Antibody Fv design against a Rhodocytophaga S24 family peptidase

An aspartate on a short helix stands out at this site on the target, an S24 family peptidase from Rhodocytophaga: both chains of the starting antibody Fv reach it with positively charged side chains. All structures and binding effects here are computed, not measured, and reflect how a structure prediction model judges the interface.

Target: MKANLIYSDEQVIFITNDTAMMPQLMPGSMLAGQYIETYSWTSQCNGVYAIILDSGLVLIRRIKENELLNKGLLKLHSDNPSHEPQTIMADDIHSMYSIDEILKQAVI

Starting design: VH: EVKLVESGGGLVQPGGSRKLSCAASGFTFSDYSMAWVRQAPGKGPEWVAFINWDGGLTYYADTVTGRFTISRENAKNTLYLEMSSLRSEDTAMYYCARDLSRRKLSLRIAYWGQGTSVTVSS VL: DVVMTQTPLSLPVSLGDQASISCRSSQSLDEEQTSRVIHWYLQKPGQSPKLLIYKLSNRFSGVPDRFSGSGSGTDFTLKISRVEAEDLGVYFCSQSNFLYQTFGGGTKLEIK

Co-folded model of the target and the binder:
């Protein structure tokens, strides 16, 4: 499942389409993401990120500890407690964006 | 055809320096991460250094950190390894190596050059 | 650090035999990791290593189907169903770990 992407000034706009980041991010919310250069992937933590996989799947998740350098793994956490953490291999990652702001919060 | 040709090896005294070069052809060099791997006689290969496709990320084996520098010139399709403070345990065949996948950080070496020999001996 | 241990060190065979080469990682891997990080290389005499199997069981371009890789946890196996003269040489297993790889010490496949 692919998110819609809108490009502007090295920012990308993501539209959430699942419940993994509820209650803070409802499905349909618009988020601004900043591209992360590959040399910075190993230092990303304590924030919300859009991770684009080679399959085209976009995951909007929290990184708490970054284990890329030590284990080649990235553990993605959901703010919604009913969603379990998800481990992805570095090999599956196409690109990363840091989520800098909420442009539009979806209304219930 | 992917082709990697190393040069710059030879006999060097302990404490000396060498700069190895690897000429790449048959693929878009700037799309691939590269590595140097060495192999002492009768031993398995040992990864030495990594550099990503644009040169922005480098990583080194603990055994060479601070003494070796990997670099690349994408405009010249050339990979380099600068070696300093050489020791007898650095004696090996040194291979230029290309990653399997376009623009992926997960190193999986798919292509190796023919190697260039470095002998550190007094 | 990950250590890859290969057995046997030398494997004498007759042409046409089945051959089996073992590799053990000092790090236990789950099934997802195993399918991504284990690779095999062949180094013929006087040549550099060549990729044979990547990601546990995938044959690289031009590799005959008599080669197969398998394993889980810490134990991995390369099988050659019918050894041919061109298969002789030293086989290395490898584990990738993001920006680097570790290699086994090798298994020499040779004629009895």

Binder residues carry the prefix VH or VL, and unprefixed residues belong to the target. Numbering is sequential along each chain, not by an antibody scheme. Each step is compared with the working design, the best one so far.

1. Predicted binding after VH R108F remains comparable. The CDR-H3 arginine forms a salt bridge with D91, while phenylalanine finds no lasting contact. The bridge seems dispensable, perhaps because VL K55 also pairs with D91. The swap is not kept.

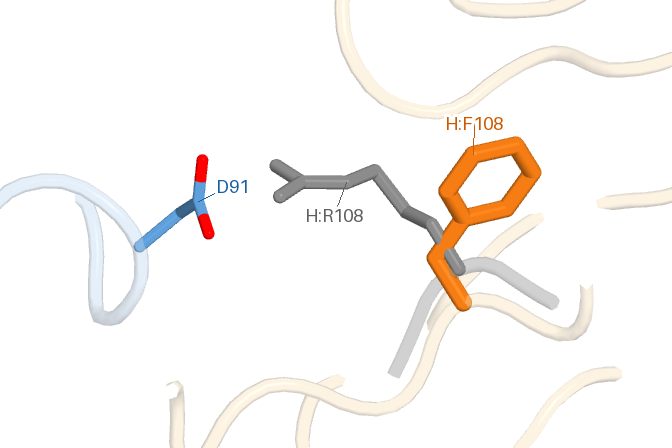
VH R108F beside target D91, with the old side chain in gray, the new one in orange and the target in blue. Dashes in these pictures mark polar contacts in a single prediction; the description keeps to bonds found in a majority of the models.

2. For VH S106W with VL L99E, the model reports impaired binding. Beforehand, the CDR-H3 serine rests against D91 and the CDR-L3 leucine against L69; afterwards, neither position can be placed reliably. Tryptophan may be too bulky, or glutamate too polar for a leucine neighbour, but the effects cannot be separated. Both swaps are dropped.

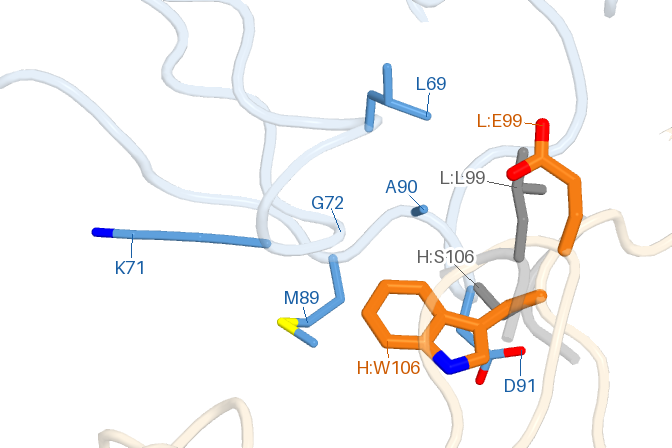
VH S106W and VL L99E, with target residues including L69, M89, A90 and D91.

3. With VL Y100Q, predicted binding gets better. Neither tyrosine nor glutamine at this CDR-L3 position touches the target consistently, so the contacts do not explain the gain. The swap enters the working design.

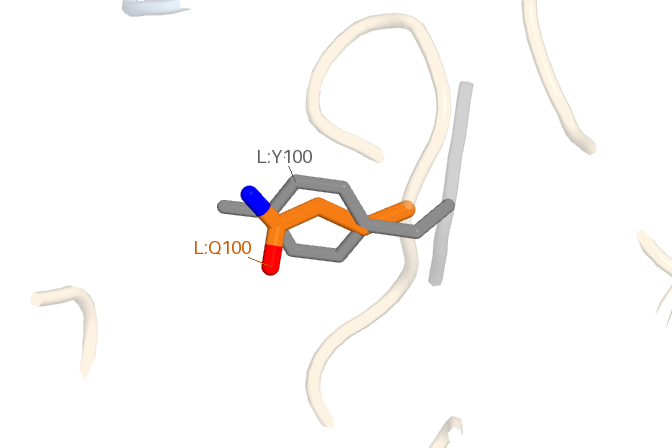
VL Y100Q, with no target residue near enough to be drawn.

4. Relative to the working design, VL N97S makes the modelled interaction weaker. The CDR-L3 asparagine only grazes K71 and G72, and with serine the model cannot settle on a binding geometry. Such light contact hardly accounts for the loss, though asparagine may help shape the loop. It stays in place.

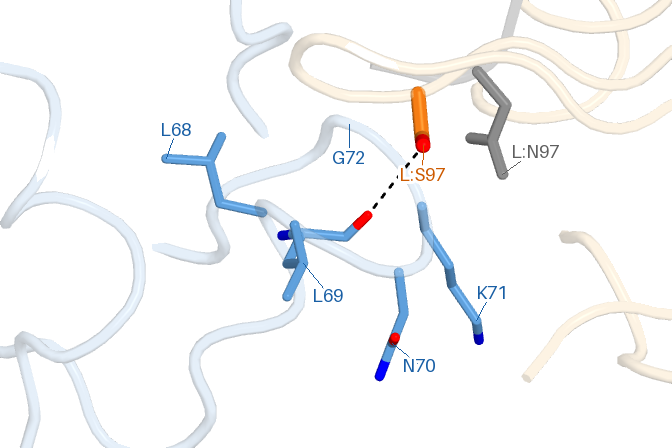
VL N97S beside the target stretch from L68 to G72.

5. VH K104N pushes predicted binding sharply downward. This CDR-H3 lysine forms a salt bridge with D54 and hydrogen bonds to the backbone of D91 and I93. With asparagine, the pose becomes uncertain. A shorter, neutral side chain probably cannot reach the same partners or complement their negative character. The lysine is retained.

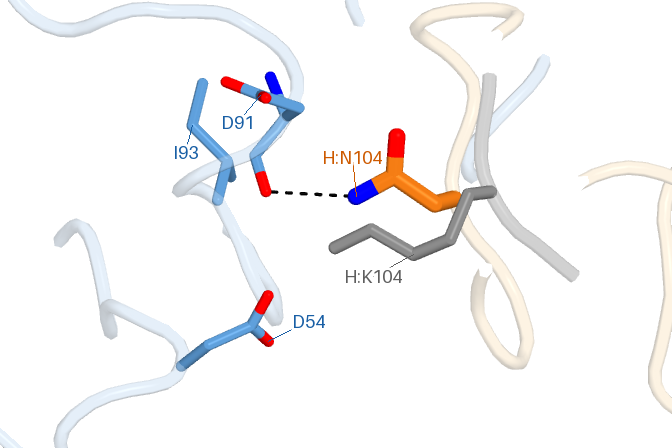
VH K104N with target D54, D91 and I93.

6. After VH L105T and VL F98T together, computed binding deteriorates severely. The CDR-H3 leucine lies against T38 and W41, and the CDR-L3 phenylalanine against T42, L68, L69, G72 and A90. Neither threonine can be positioned with confidence. Lost hydrophobic packing or a poor fit of the branched threonines could be responsible, and neither swap can be blamed alone. Both are discarded.

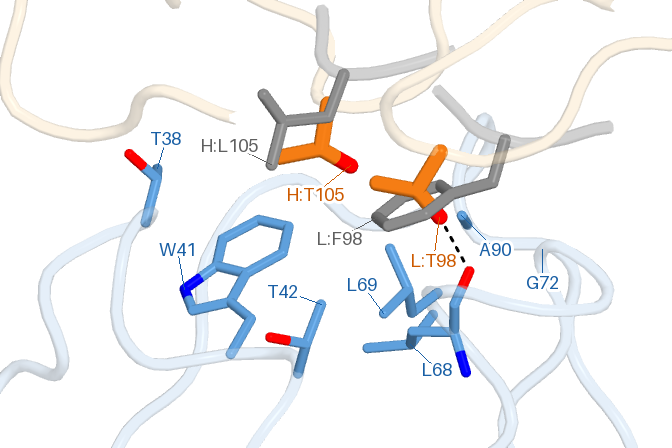
VH L105T and VL F98T, with target residues including T38, W41, L68 and L69.

7. For VL D30P with VL F98G, the model reports greatly improved binding. VL position 30, in CDR-L1, has no stable target contact before or after. Glycine gives up the phenylalanine's broad packing and only skims L68 through G72. Meanwhile, VL L99 gains a backbone-to-backbone hydrogen bond with L69 and VH Y59 a hydrogen bond to N70, although VH S106 loses its packing against D91. Removing the ring may let CDR-L3 sit closer, and proline may stiffen CDR-L1, but the credit belongs to the pair. Both join the working design.

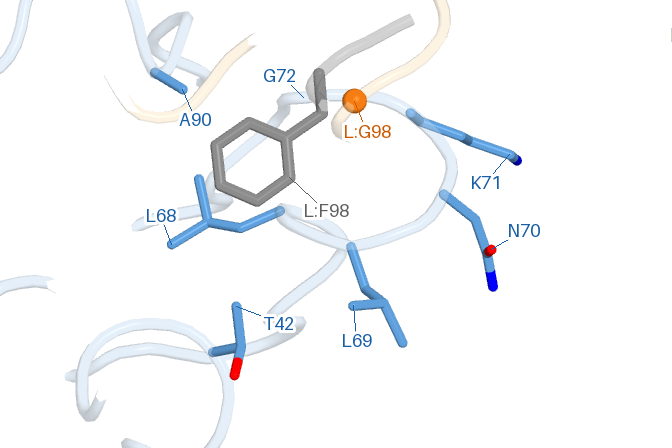
VL F98G with target T42, L68 through G72, and A90.

8. When VL N97S is tried on this new background, predicted binding stays about where it is. Asparagine brushes L69 through G72, whereas serine hydrogen bonds to the N70 backbone. VH Y59 loses its own bond to N70, so the changes may cancel. The contrast with step 4 suggests that a swap's effect depends on its surroundings. It is not adopted.

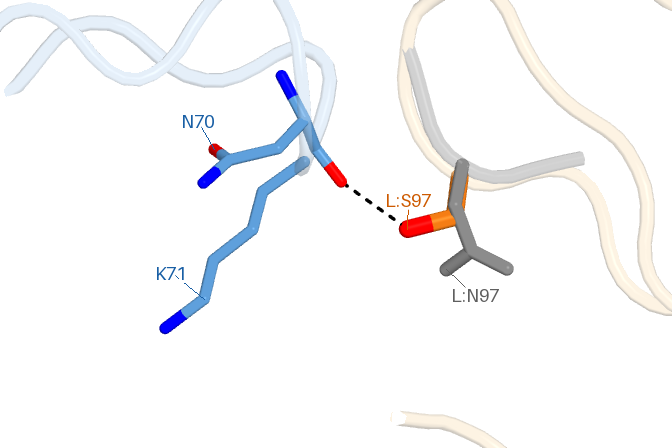
VL N97S next to target N70 and K71.

9. Compared with the working design, VL G98N makes the predicted interaction much weaker. Where glycine makes only glancing contact, asparagine presses against L69, N70 and K71 and hydrogen bonds to the backbone of L69 and N70. However, VL L99 loses both its backbone bond and its packing with L69, and VH Y59 loses its bond to N70. A side chain here seems to displace contacts worth more than its own. Glycine stays.

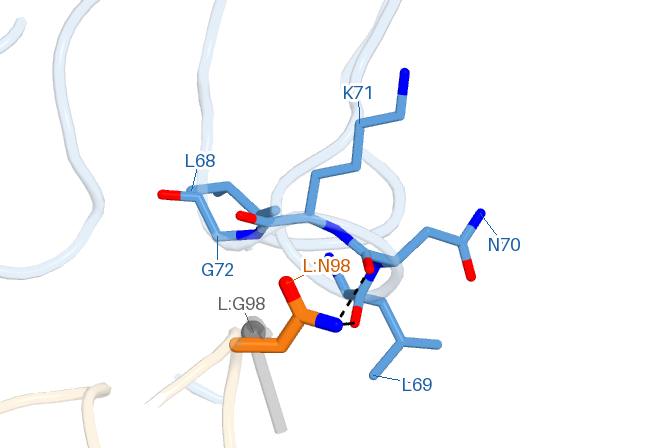
VL G98N against target L68 through G72.

10. VH N52L moves computed binding upward. The CDR-H2 asparagine hardly reaches Y39, while leucine nestles against both T38 and Y39, and VH L105 gains packing with L68. A nonpolar side chain plausibly suits the threonine methyl group and tyrosine ring better than an amide does. The swap is carried forward.

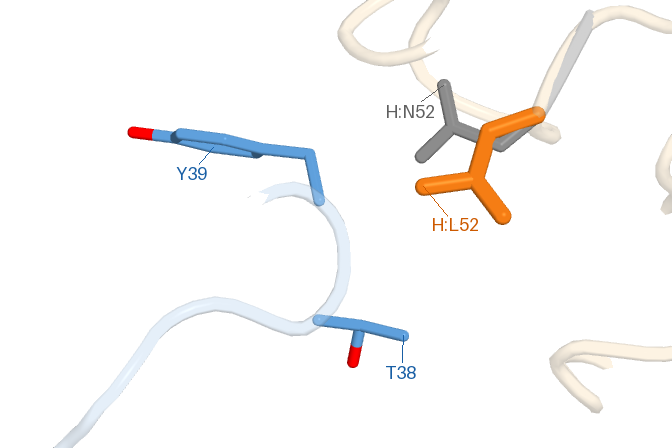
VH N52L with target T38 and Y39.

11. Expected binding after VH R108S remains comparable. The salt bridge to D91 disappears and serine has no persistent contact, but VH S106 picks up a hydrogen bond to D91. That may compensate, although step 1 suggests there is little to make up for. The working design is unchanged.

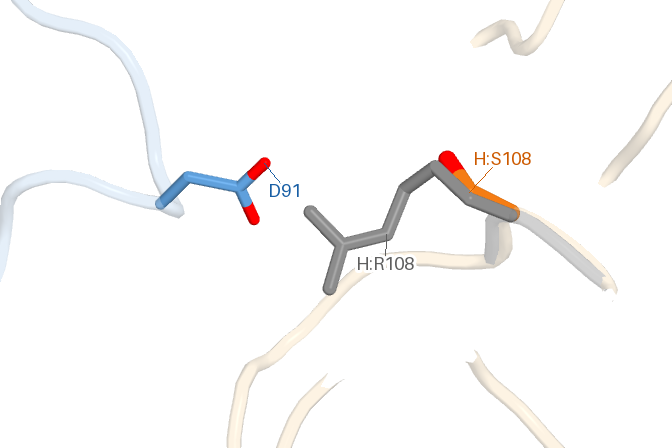
VH R108S near target D91.

12. For VL N97D, the model reports essentially unaltered binding. Aspartate skims L69 through G72 just as the similarly shaped asparagine does, and its charge yields no salt bridge with K71. The swap is set aside.

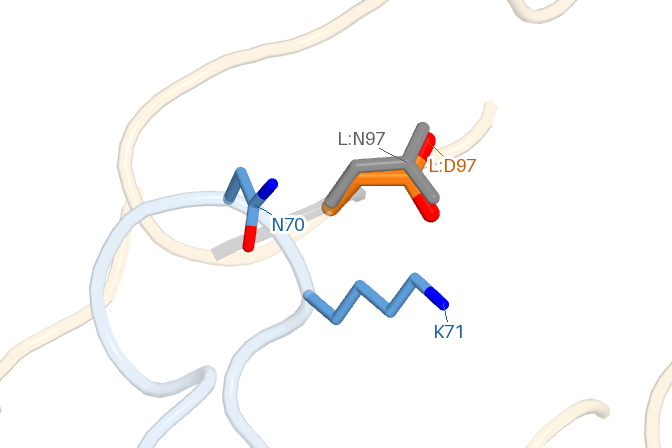
VL N97D beside target N70 and K71.

13. With VH S106N, predicted binding holds roughly level. Serine by now only brushes A90 and D91, and asparagine adds no more than a faint touch on G72. Neither appears to contribute much, and serine is retained.

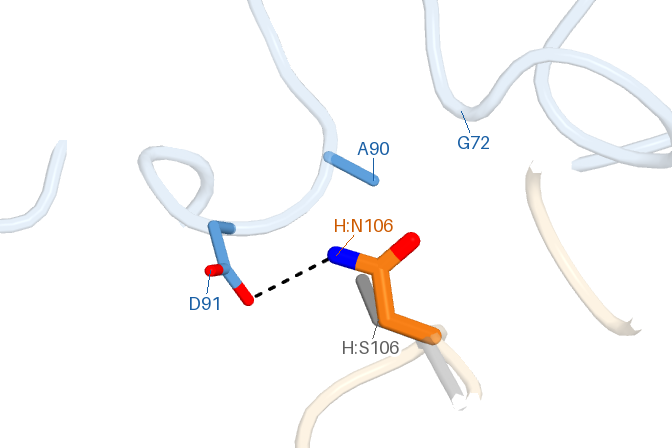
VH S106N with target G72, A90 and D91.

14. Relative to the working design, VL K55D makes the modelled interaction neither clearly stronger nor weaker. The CDR-L2 lysine forms a salt bridge with D91, while aspartate makes no sustained contact. The charge reversal may be tolerated because the shorter side chain stays clear of D91 and VH R108 is still present. The swap is not kept.

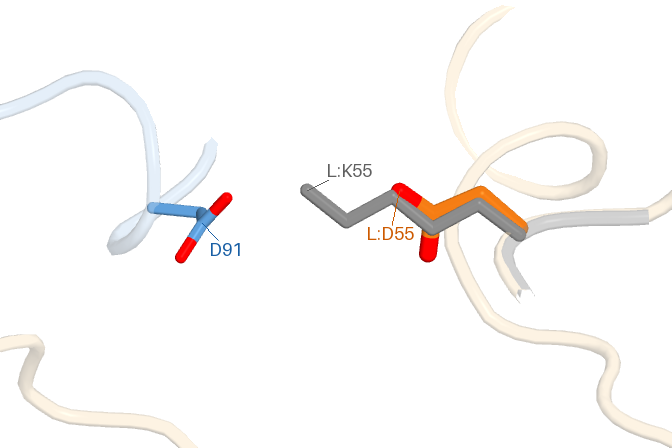
VL K55D near target D91.

15. VH R108H pushes predicted binding in neither direction. Histidine replaces the salt bridge with a hydrogen bond to D91, while new hydrogen bonds link VH S106 to D91 and VL Q100 to N70. The added bonds bring no clear advantage, and arginine stays.

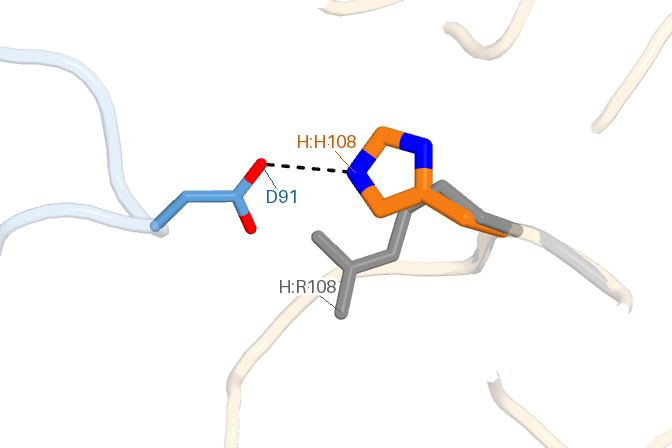
VH R108H beside target D91.

16. Computed binding after VH S106D remains much the same. In place of serine's light contact with A90 and D91, aspartate puts a negative charge close to D91. Nearby positive residues on the binder may soften the expected repulsion. The swap is not adopted.

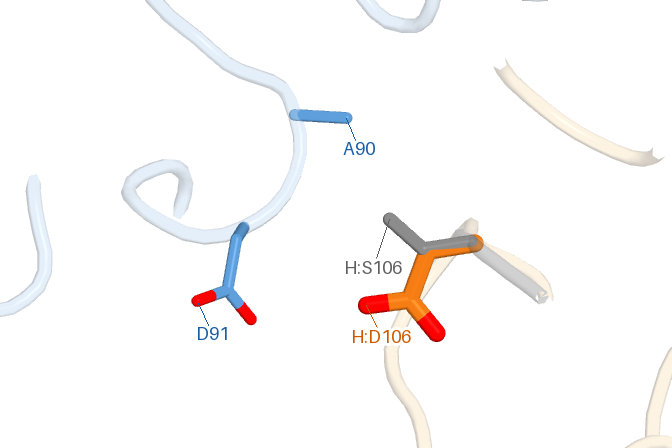
VH S106D with target A90 and D91.

The best design overall is the working design from step 10, which carries VH N52L, VL D30P, VL F98G and VL Y100Q. It is predicted to bind far better than the starting design, and its interface is modelled with confidence.

Final design: VH: EVKLVESGGGLVQPGGSRKLSCAASGFTFSDYSMAWVRQAPGKGPEWVAFILWDGGLTYYADTVTGRFTISRENAKNTLYLEMSSLRSEDTAMYYCARDLSRRKLSLRIAYWGQGTSVTVSS VL: DVVMTQTPLSLPVSLGDQASISCRSSQSLPEEQTSRVIHWYLQKPGQSPKLLIYKLSNRFSGVPDRFSGSGSGTDFTLKISRVEAEDLGVYFCSQSNGLQQTFGGGTKLEIK

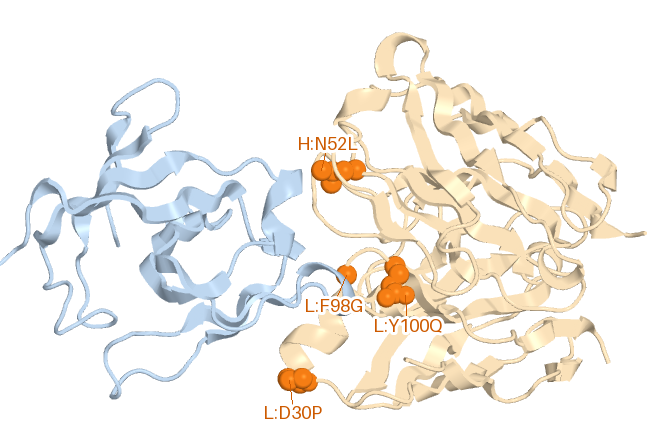
The whole final complex, with the target in pale blue, the binder in pale orange and the side chains that differ from the start as orange spheres.

At the acidic part of this site, the predictions favor a long, positive side chain at VH 104, where lysine reaches D54 and the backbone of D91 and I93. Salt bridges to D91 itself seem less important: VH R108 and VL K55 can each be replaced, though losing both is untested. VH 106 accepts small polar or acidic residues.

Around T38, Y39 and W41, the predictions favor nonpolar packing. Leucine is preferred to asparagine at VH 52, and leucine at VH 105 looks worth keeping, although its only replacement comes in a paired swap. VH W53 and VH L57 also cover this patch, while VL Q33 and VL R36 lie against M89 elsewhere, but none of these is varied.

Along L68 through G72, the favored arrangement is glycine at VL 98, with VL L99 packed and backbone-bonded to L69 and VH Y59 bonded to N70. VL P30 accompanies that glycine, and VL Q100 helps without an evident contact. The changes to avoid are a short, neutral residue at VH 104, a side chain at VL 98 that displaces its neighbours' bonds, and the combinations of VH S106W with VL L99E and VH L105T with VL F98T.